The surface covered by this minibinder, on the YbjN domain-containing protein of Corynebacterium argentoratense, centred on an exposed helix bearing leucine and methionine side chains among polar ones. It continued into a loop carrying a valine and a tryptophan, and was bordered by a strand and part of another helix.

Target sequence: MDQPAATAQRIIKLLEEAELLYSVDDDGEIRVAFDAFSSWFNVRDTIVRAYAYLSGEVPRELLDDALMFAMECNSDHVWVKSIVLNFEDAGLADADAPTPEGLPIALEFASPVAEGLSTEQLRSLIQATFAGFTQCAERWAERFPEHISAAE

Starting binder: HLTKALQMYLVNTAWNDGFLAEVLSKDYTLEEVKALKEEALKAAREYLEGSDFDKDNIDFLLKMFERFTSNFVNLYEEALKKGIPFSQSRRQ

Here is the predicted structure of the unmutated complex.
């Protein structure tokens, strides 16, 4: 009520101020790519959902290890949900996109924003989102060093 | 057919999601959130006693859920100390 709504325009302005490259896709999602992950924001009136695909994949025979990794990340980073993608069951597959040979990890960081937030609060939300994704990406590369390259 | 690791992952995800949904459903006191944590852990132990998971998998599931709920309680306490709505606590 007393604070402005979280909008895509406000997020874009903060990304521009941080000199981060972004694009806006046809669905209005804000995309930001880093070496260790590609990410996007979906902005709604009551919630901002941020997603990432961590760079790299592990072989399918390591499914059990990837699932244990996801559970460990979920317990240590309570705001970042780690999801092992099985495109047969995940519902994330694009019919026109190539099926990945291995097992990728997706991340979700969901932030309730129905009460609005100040510019500093929104900046902190964006920073916490990228920090959480970075920490999980570092753990991903550390956990599977034979398959995942460390980010620069 | 689901592997054991996938079954564990699905159970862990459901427990984490259920705990968050309950704690966020209304304005609980810190004491009430701590009680909800203990109730959730007891329910998880009872579920596992009836399961066919082996001891190592049971220990792992309980370790992960206890760590998750403990980290959440700590964040909830910090938000209350700062006098900010819990929905804003992750922004620090």
């Amino acid at each position: 009520m007393d604070q402005p709504a979280a909008t895509a325009q406000r997020i874009i302005k903060l990304l521009e101020e941080a000199e981060l490259l972004y694009s806006v896709d046809d669905d209005g999602e804000i995309r930001v790519a880093f070496d260790a992950f590609s990410s996007w924001f979906n902005v709604r009136d009551t919630i901002v959902r941020a997603y990432a695909y961590l760079s790299g994949e592990v072989p399918r025979e390591l499914l059990d290890d990837a699932l244990m990794f996801a559970m460990e990340c979920n317990s240590d980073h309570v705001w970042v949900k780690s999801i092992v993608l099985n495109f047969e069951d995940a519902g994330l597959a694009d019919a026109d996109a190539p099926t990945p040979e291995g097992l990728p990890i997706a991340l979700e960081f969901a932030s309730p924003v129905a009460e609005g937030l100040s510019t500093e609060q929104l900046r902190s939300l964006i920073q916490a989102t990228f920090a959480g994704f970075t920490q999980c990406a570092e753990r991903w590369a550390e956990r599977f060093p034979e398959h995942i390259s460390a980010a620069e | 057919h689901l592997t054991k690791a996938l079954q564990m992952y699905l159970v862990n995800t459901a427990w984490n999601d259920g705990f968050l949904a309950e704690v966020l459903s209304k304005d609980y006191t810190l004491e009430e959130v701590k009680a909800l944590k203990e109730e959730a852990l007891k329910a998880a132990r009872e579920y596992l006693e009836g399961s066919d998971f082996d001891k190592d998998n049971i220990d792992f599931l309980l370790k992960m859920f206890e760590r998750f709920t403990s980290n959440f309680v700590n964040l909830y306490e910090e938000a209350l100390k700062k006098g900010i709505p819990f929905s804003q606590s992750r922004r620090q």

The binder laid its first and third helices against this surface, with residues from both converging on target Met71, while its C-terminal loop reached target Trp79 and Gln121. All structures and outcomes described here were computed, so experiments might show different effects on binding. Each design was made from, and compared with, the best one up to that point, called the template.

With N12L+F68V, predicted affinity decreased sharply. In the starting binder, Asn12 on helix 1 had rested against target Met71, and Phe68 on helix 3 had covered target Ser75 and Val78. The variant could not be placed reliably, so its contacts were unknown. A short, branched valine may have filled the ring's space poorly, but either mutation could have been responsible.

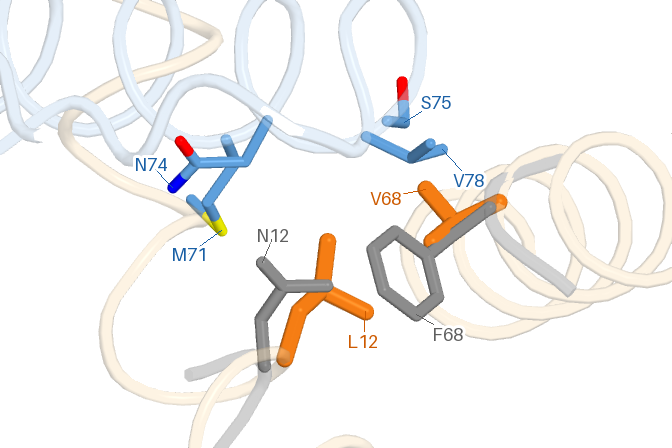
N12L+F68V laid onto the earlier pose, with old side chains in gray, new ones in orange, and target Met71, Asn74, Ser75 and Val78 in blue. Here and below, any dashes link polar atoms that lie close in one sampled model; some don't hold up in repeat predictions, and the text doesn't count them.

M64K was predicted to be severely damaging. Binder Met64, on helix 3, had nestled among target Met71, Glu72 and Ser75, and the lysine variant had no dependable binding mode. Although a glutamate lay nearby, the likely problem was the cost of burying a charge where the helices met.

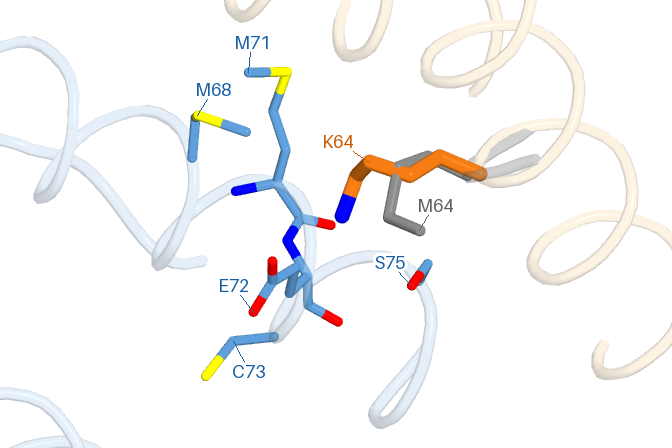
M64K superimposed on the earlier pose, beside target Met68, Met71, Glu72 and Ser75.

Y9I+M64L also brought a large decrease in predicted affinity. Tyr9 on binder helix 1 had lain across target Leu67, Ala70 and Met71 and hydrogen-bonded to the backbone of target Ser82. Isoleucine lacks that reach and that hydroxyl, and leucine is less flexible than the binder's Met64. With both changed and no trustworthy complex, their effects could not be separated.

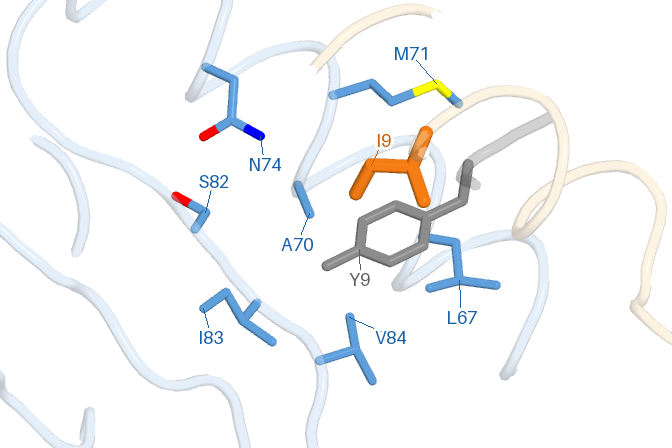
Y9I with target Leu67, Ala70, Met71 and the strand from Ser82 to Val84.

L6E+N16Q was predicted to be advantageous and became the template. On binder helix 1, Leu6 had touched target Leu67, whereas Glu6 reached Leu63 too, despite approaching the like charge of target Asp89. Binder Asn16 had only grazed target Asn74, but the longer Gln16 settled against it and hydrogen-bonded to target Ser75. Extra reach at either position may have outweighed the loss of helix 3 contacts with target Ser75 and Trp79.

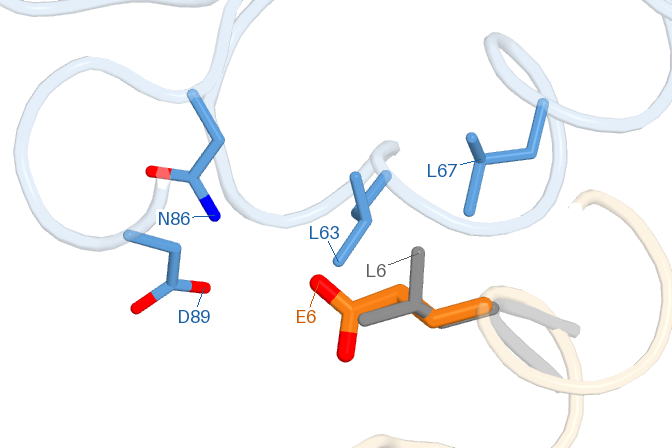
L6E near target Leu63, Leu67, Asn86 and Asp89.

Predicted affinity decreased steeply with F68M+L75I. Both original residues sat on binder helix 3 and touched target Val78, with the phenylalanine also covering target Ser75. No reliable complex emerged. Since both replacements were hydrophobic, shape may have mattered at one or both positions.

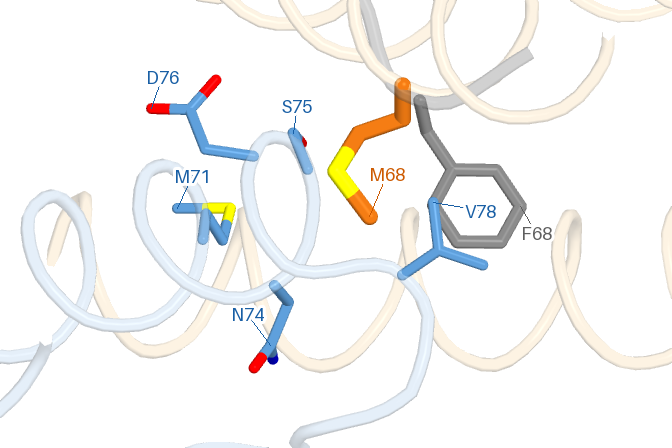
F68M laid onto the earlier pose, with target Asn74, Ser75, Asp76 and Val78.

F60M+R91P was likewise predicted to be highly damaging. Phe60 on binder helix 3 had spanned target Met68, Met71 and Glu72, while Arg91 in the binder's tail had merely brushed target Glu115. The variant's placement was uncertain. Losing the broad ring was a plausible cause, though proline could also have constrained the tail.

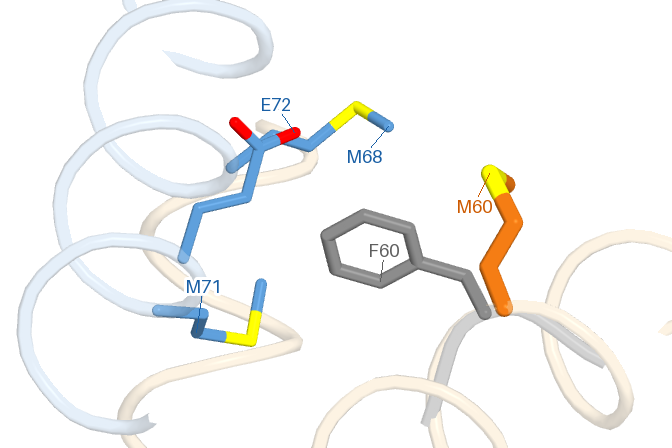
F60M superimposed on the earlier pose, facing target Met68, Met71 and Glu72.

With F86I+R91Q, predicted affinity increased, and both mutations were carried forward. In the binder's terminal loop, Ile86 kept little of the contact that Phe86 had made with target Trp79, while Gln91 now met target Leu125. Binder Arg67 and Phe72 regained target Ser75 and Trp79, respectively, and binder Arg90 reached target Phe109. Binder Arg67 also no longer lay near the like charge of target Arg139. The benefit may have come from this wider resettling.

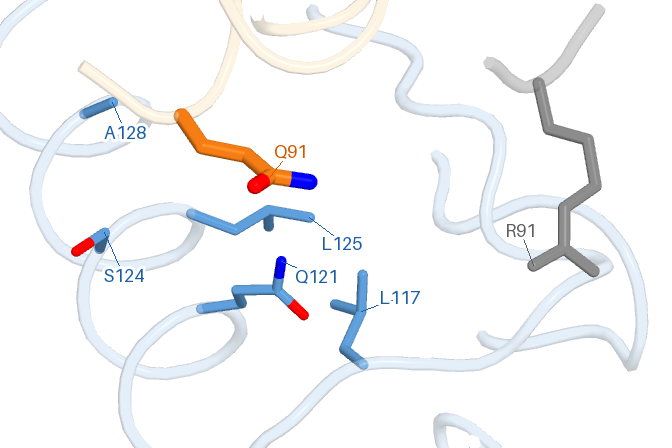
R91Q, with the old binder laid onto the new pose, near target Gln121, Ser124, Leu125 and Ala128.

E6L+I86L was predicted to be damaging. Binder Glu6 had touched target Leu63 and Leu67 and hydrogen-bonded to target Asn86; leucine kept Leu67 and met target Phe87 but could not make that bond. Binder Leu86 had no consistent partner. Binder Arg90 also lost target Phe109 and the Ala110 backbone, so the cost could have arisen at either end of the chain.

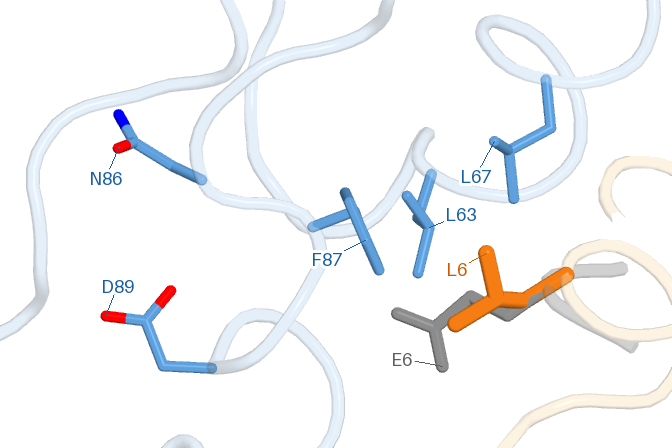
E6L among target Leu63, Leu67, Asn86 and Phe87.

F72V increased predicted affinity and gave the next template. On binder helix 3, Phe72 had leaned on target Trp79, whereas Val72 sat against target Val78. Binder Leu20 also reached that valine, and binder Ser87 and Arg90 gained target Pro112 and Ala128, respectively. The smaller side chain apparently allowed a better fit around the target loop, even though hydrogen bonds to target Ser75 disappeared and binder Arg90 left the tryptophan.

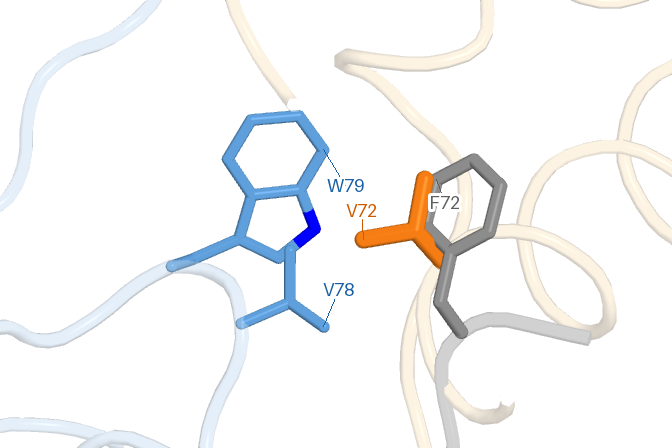
F72V beside target Val78 and Trp79.

E6D+N12Q was predicted to be tolerated, without a gain, so the template stood. Binder Asp6 retained target Leu67, gave up Leu63 and Phe87, and lay near the negative charge of target Asp89. Binder Gln12 stayed against target Met71 and added hydrogen bonds to its backbone and to target Ser75. Such bonds may yield little when they replace bonds to water, or the mutations may have offset each other.

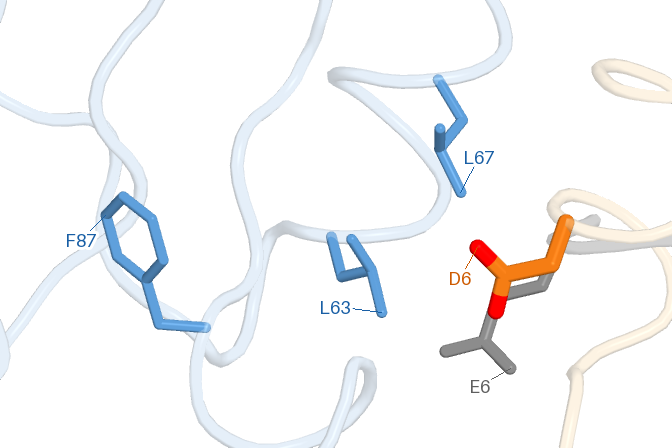
E6D with target Leu63, Leu67 and Phe87.

E6G+L24V left predicted affinity essentially unchanged. Glycine removed most of binder position 6's contact with target Leu63, Leu67 and Phe87, and Val24, further along helix 1, lost a marginal approach to target Pro112. New contacts from binder Leu2, Thr3 and Met8 may have compensated. The glutamate appeared dispensable in this setting.

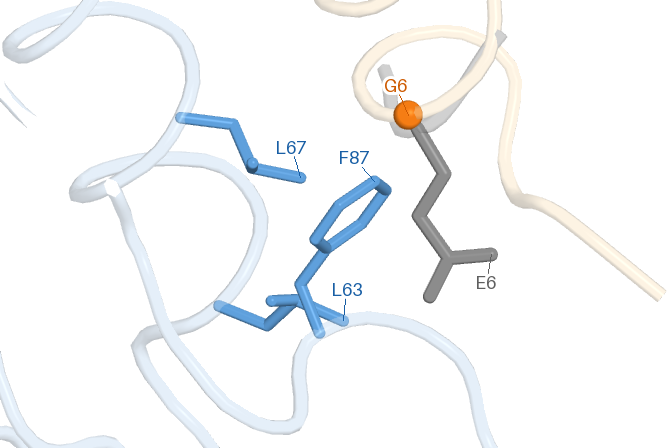
E6G opposite target Leu63, Leu67 and Phe87.

L2V+L10Y was also predicted to be tolerated. Neither residue at binder position 2, in the N-terminal loop, engaged the target consistently. Tyr10 on binder helix 1 lost the contact between Leu10 and target Phe87, suggesting that it contributed little or was balanced by small gains elsewhere.

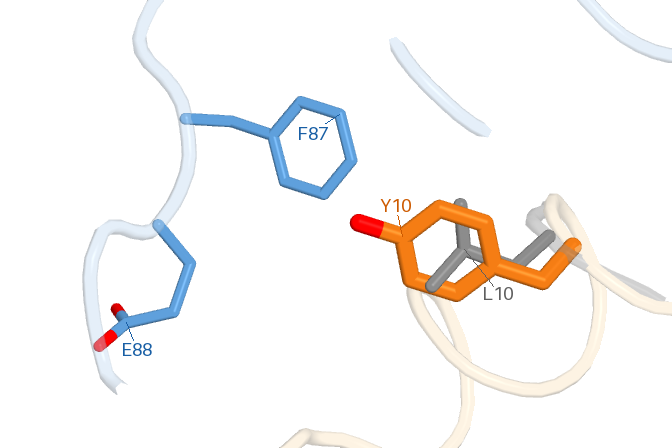
L10Y near target Phe87 and Glu88.

With M8V, predicted affinity stayed about level. Both side chains touched target Met71 from binder helix 1, so a smaller hydrophobic residue seemed sufficient there.

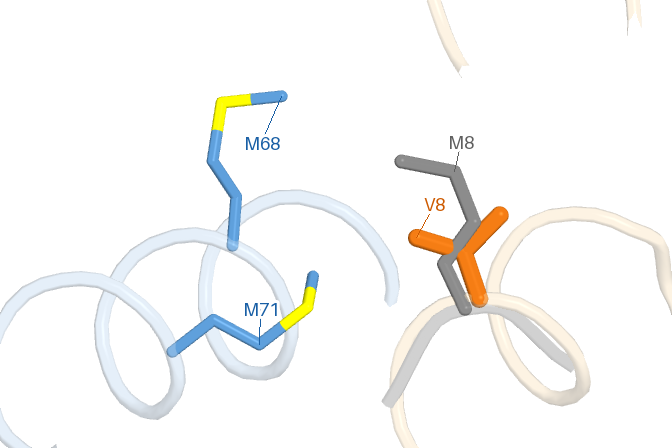
M8V alongside target Met68 and Met71.

R67D was predicted to be tolerated. Arg67 on binder helix 3 had touched target Ser75 and formed a salt bridge with target Asp76, and the mutation left two acidic groups close together. Solvent exposure might have softened the reversal, but the contacts did not explain the absence of a penalty.

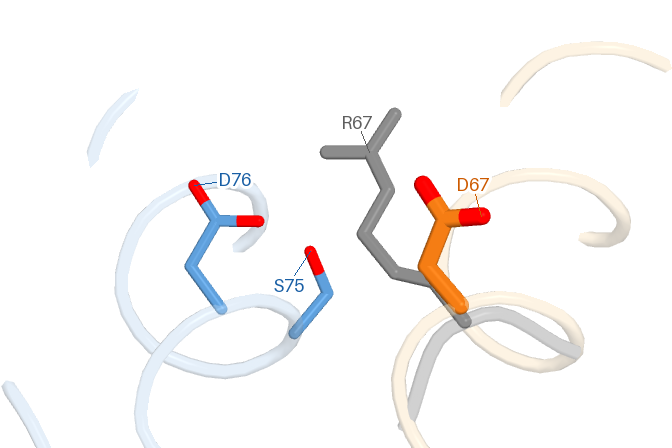
R67D facing target Ser75 and Asp76.

E6Y made no appreciable difference to predicted affinity. Binder Tyr6 kept target Leu67 but lost Leu63 and Phe87, while binder Thr3 and Met8 picked up target Asp64 and Met68, respectively. This edge of the interface seemed to accommodate very different side chains.

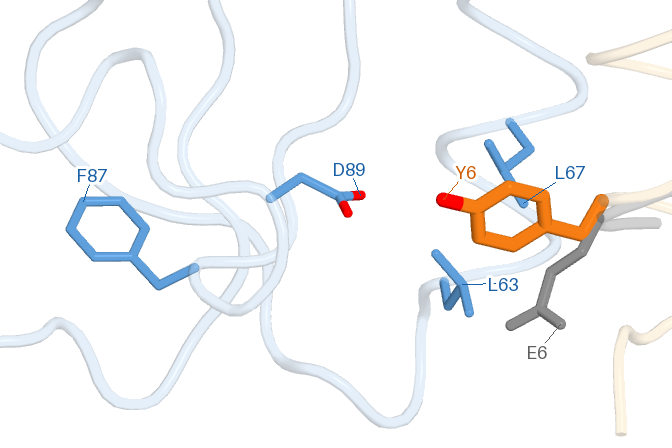
E6Y with target Leu63, Leu67, Phe87 and Asp89.

Q16M+L61K decreased predicted affinity. Binder Met16 kept the glutamine's contact with target Asn74 and added Ser75. On binder helix 3, Lys61 pressed against target Met71, which Leu61 had scarcely reached. Meanwhile binder Ala5, Met8 and Phe60 lost target Asp64, Met71 and Glu72, respectively. A charge beside the central methionine may have disturbed the fit, although the lysine was not tested alone.

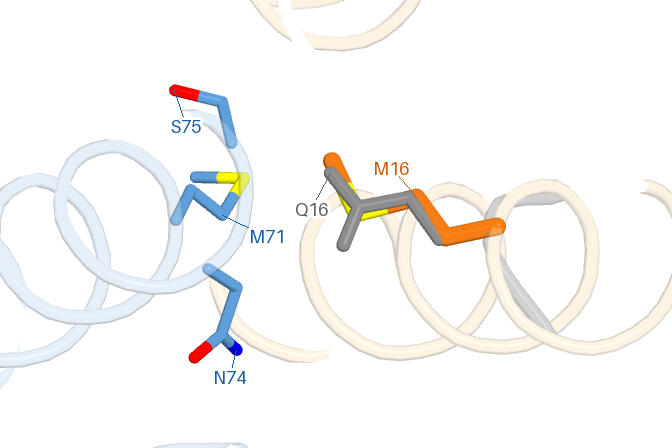
Q16M near target Met71, Asn74 and Ser75.

F60Y+F68N was predicted to be tolerated and did not displace the template. Binder Tyr60 preserved the ring's contacts with target Met68 and Met71, and hydrogen-bonded to target Glu72 and the Met68 backbone. Binder Asn68 lost target Val78, stayed against Ser75 and bonded to the target's Asn74 backbone. These polar contacts may have made up for the missing ring, which was not required at binder position 68 in this combination.

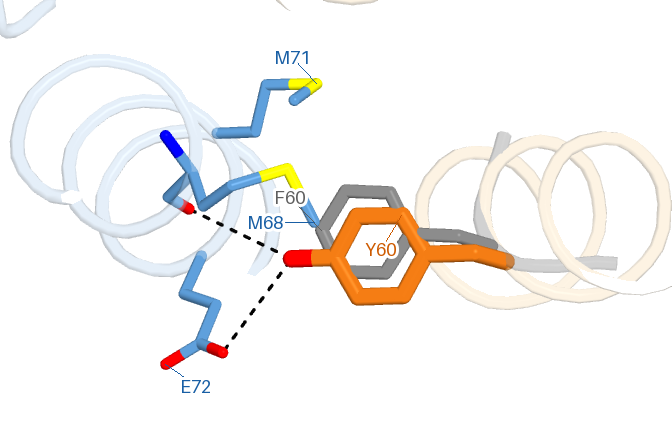
F60Y against target Met68, Met71 and Glu72.

The best design overall carried L6E+N16Q+F72V+F86I+R91Q. Its predicted affinity was far higher than that of the starting binder, and its interface was modelled with confidence.

Final binder: HLTKAEQMYLVNTAWQDGFLAEVLSKDYTLEEVKALKEEALKAAREYLEGSDFDKDNIDFLLKMFERFTSNVVNLYEEALKKGIPISQSRQQ

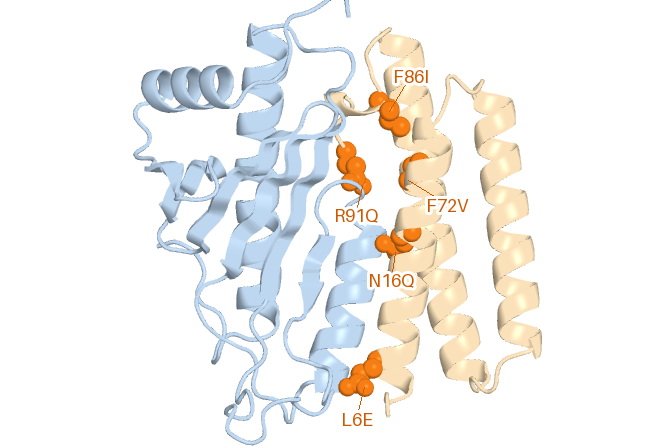
The whole final complex, with the target in pale blue, the binder in pale orange and the side chains that differ from the start as orange spheres.

Taken together, the predictions favored an uncharged, largely hydrophobic cover for target Met71 and its neighbours. On the binder, that meant a methionine at position 64, an aromatic ring at 60, and a tyrosine at 9 that also bonded to the target strand's backbone. Of these, only position 64 was tested alone. Lysine at 64 was a choice to avoid, and lysine at 61 was suspect.

Around target Val78 and Trp79, the predictions preferred valine to phenylalanine at binder position 72, with leucines at 20 and 75 completing the patch. Phenylalanine was the safest choice at binder position 68, where valine and methionine appeared only in severely damaging pairs and asparagine was tolerated alongside Tyr60. Glutamines at binder positions 16 and 91 each belonged to an advantageous pair, though the latter ended up beside target Asp76 to Val78, leaving its exact role uncertain. Binder positions 6, 8, 10 and 67 allowed more freedom, with some caution over leucine at 6, and a close fit over the target's helix and loop appeared to matter more than the salt bridge to target Asp76.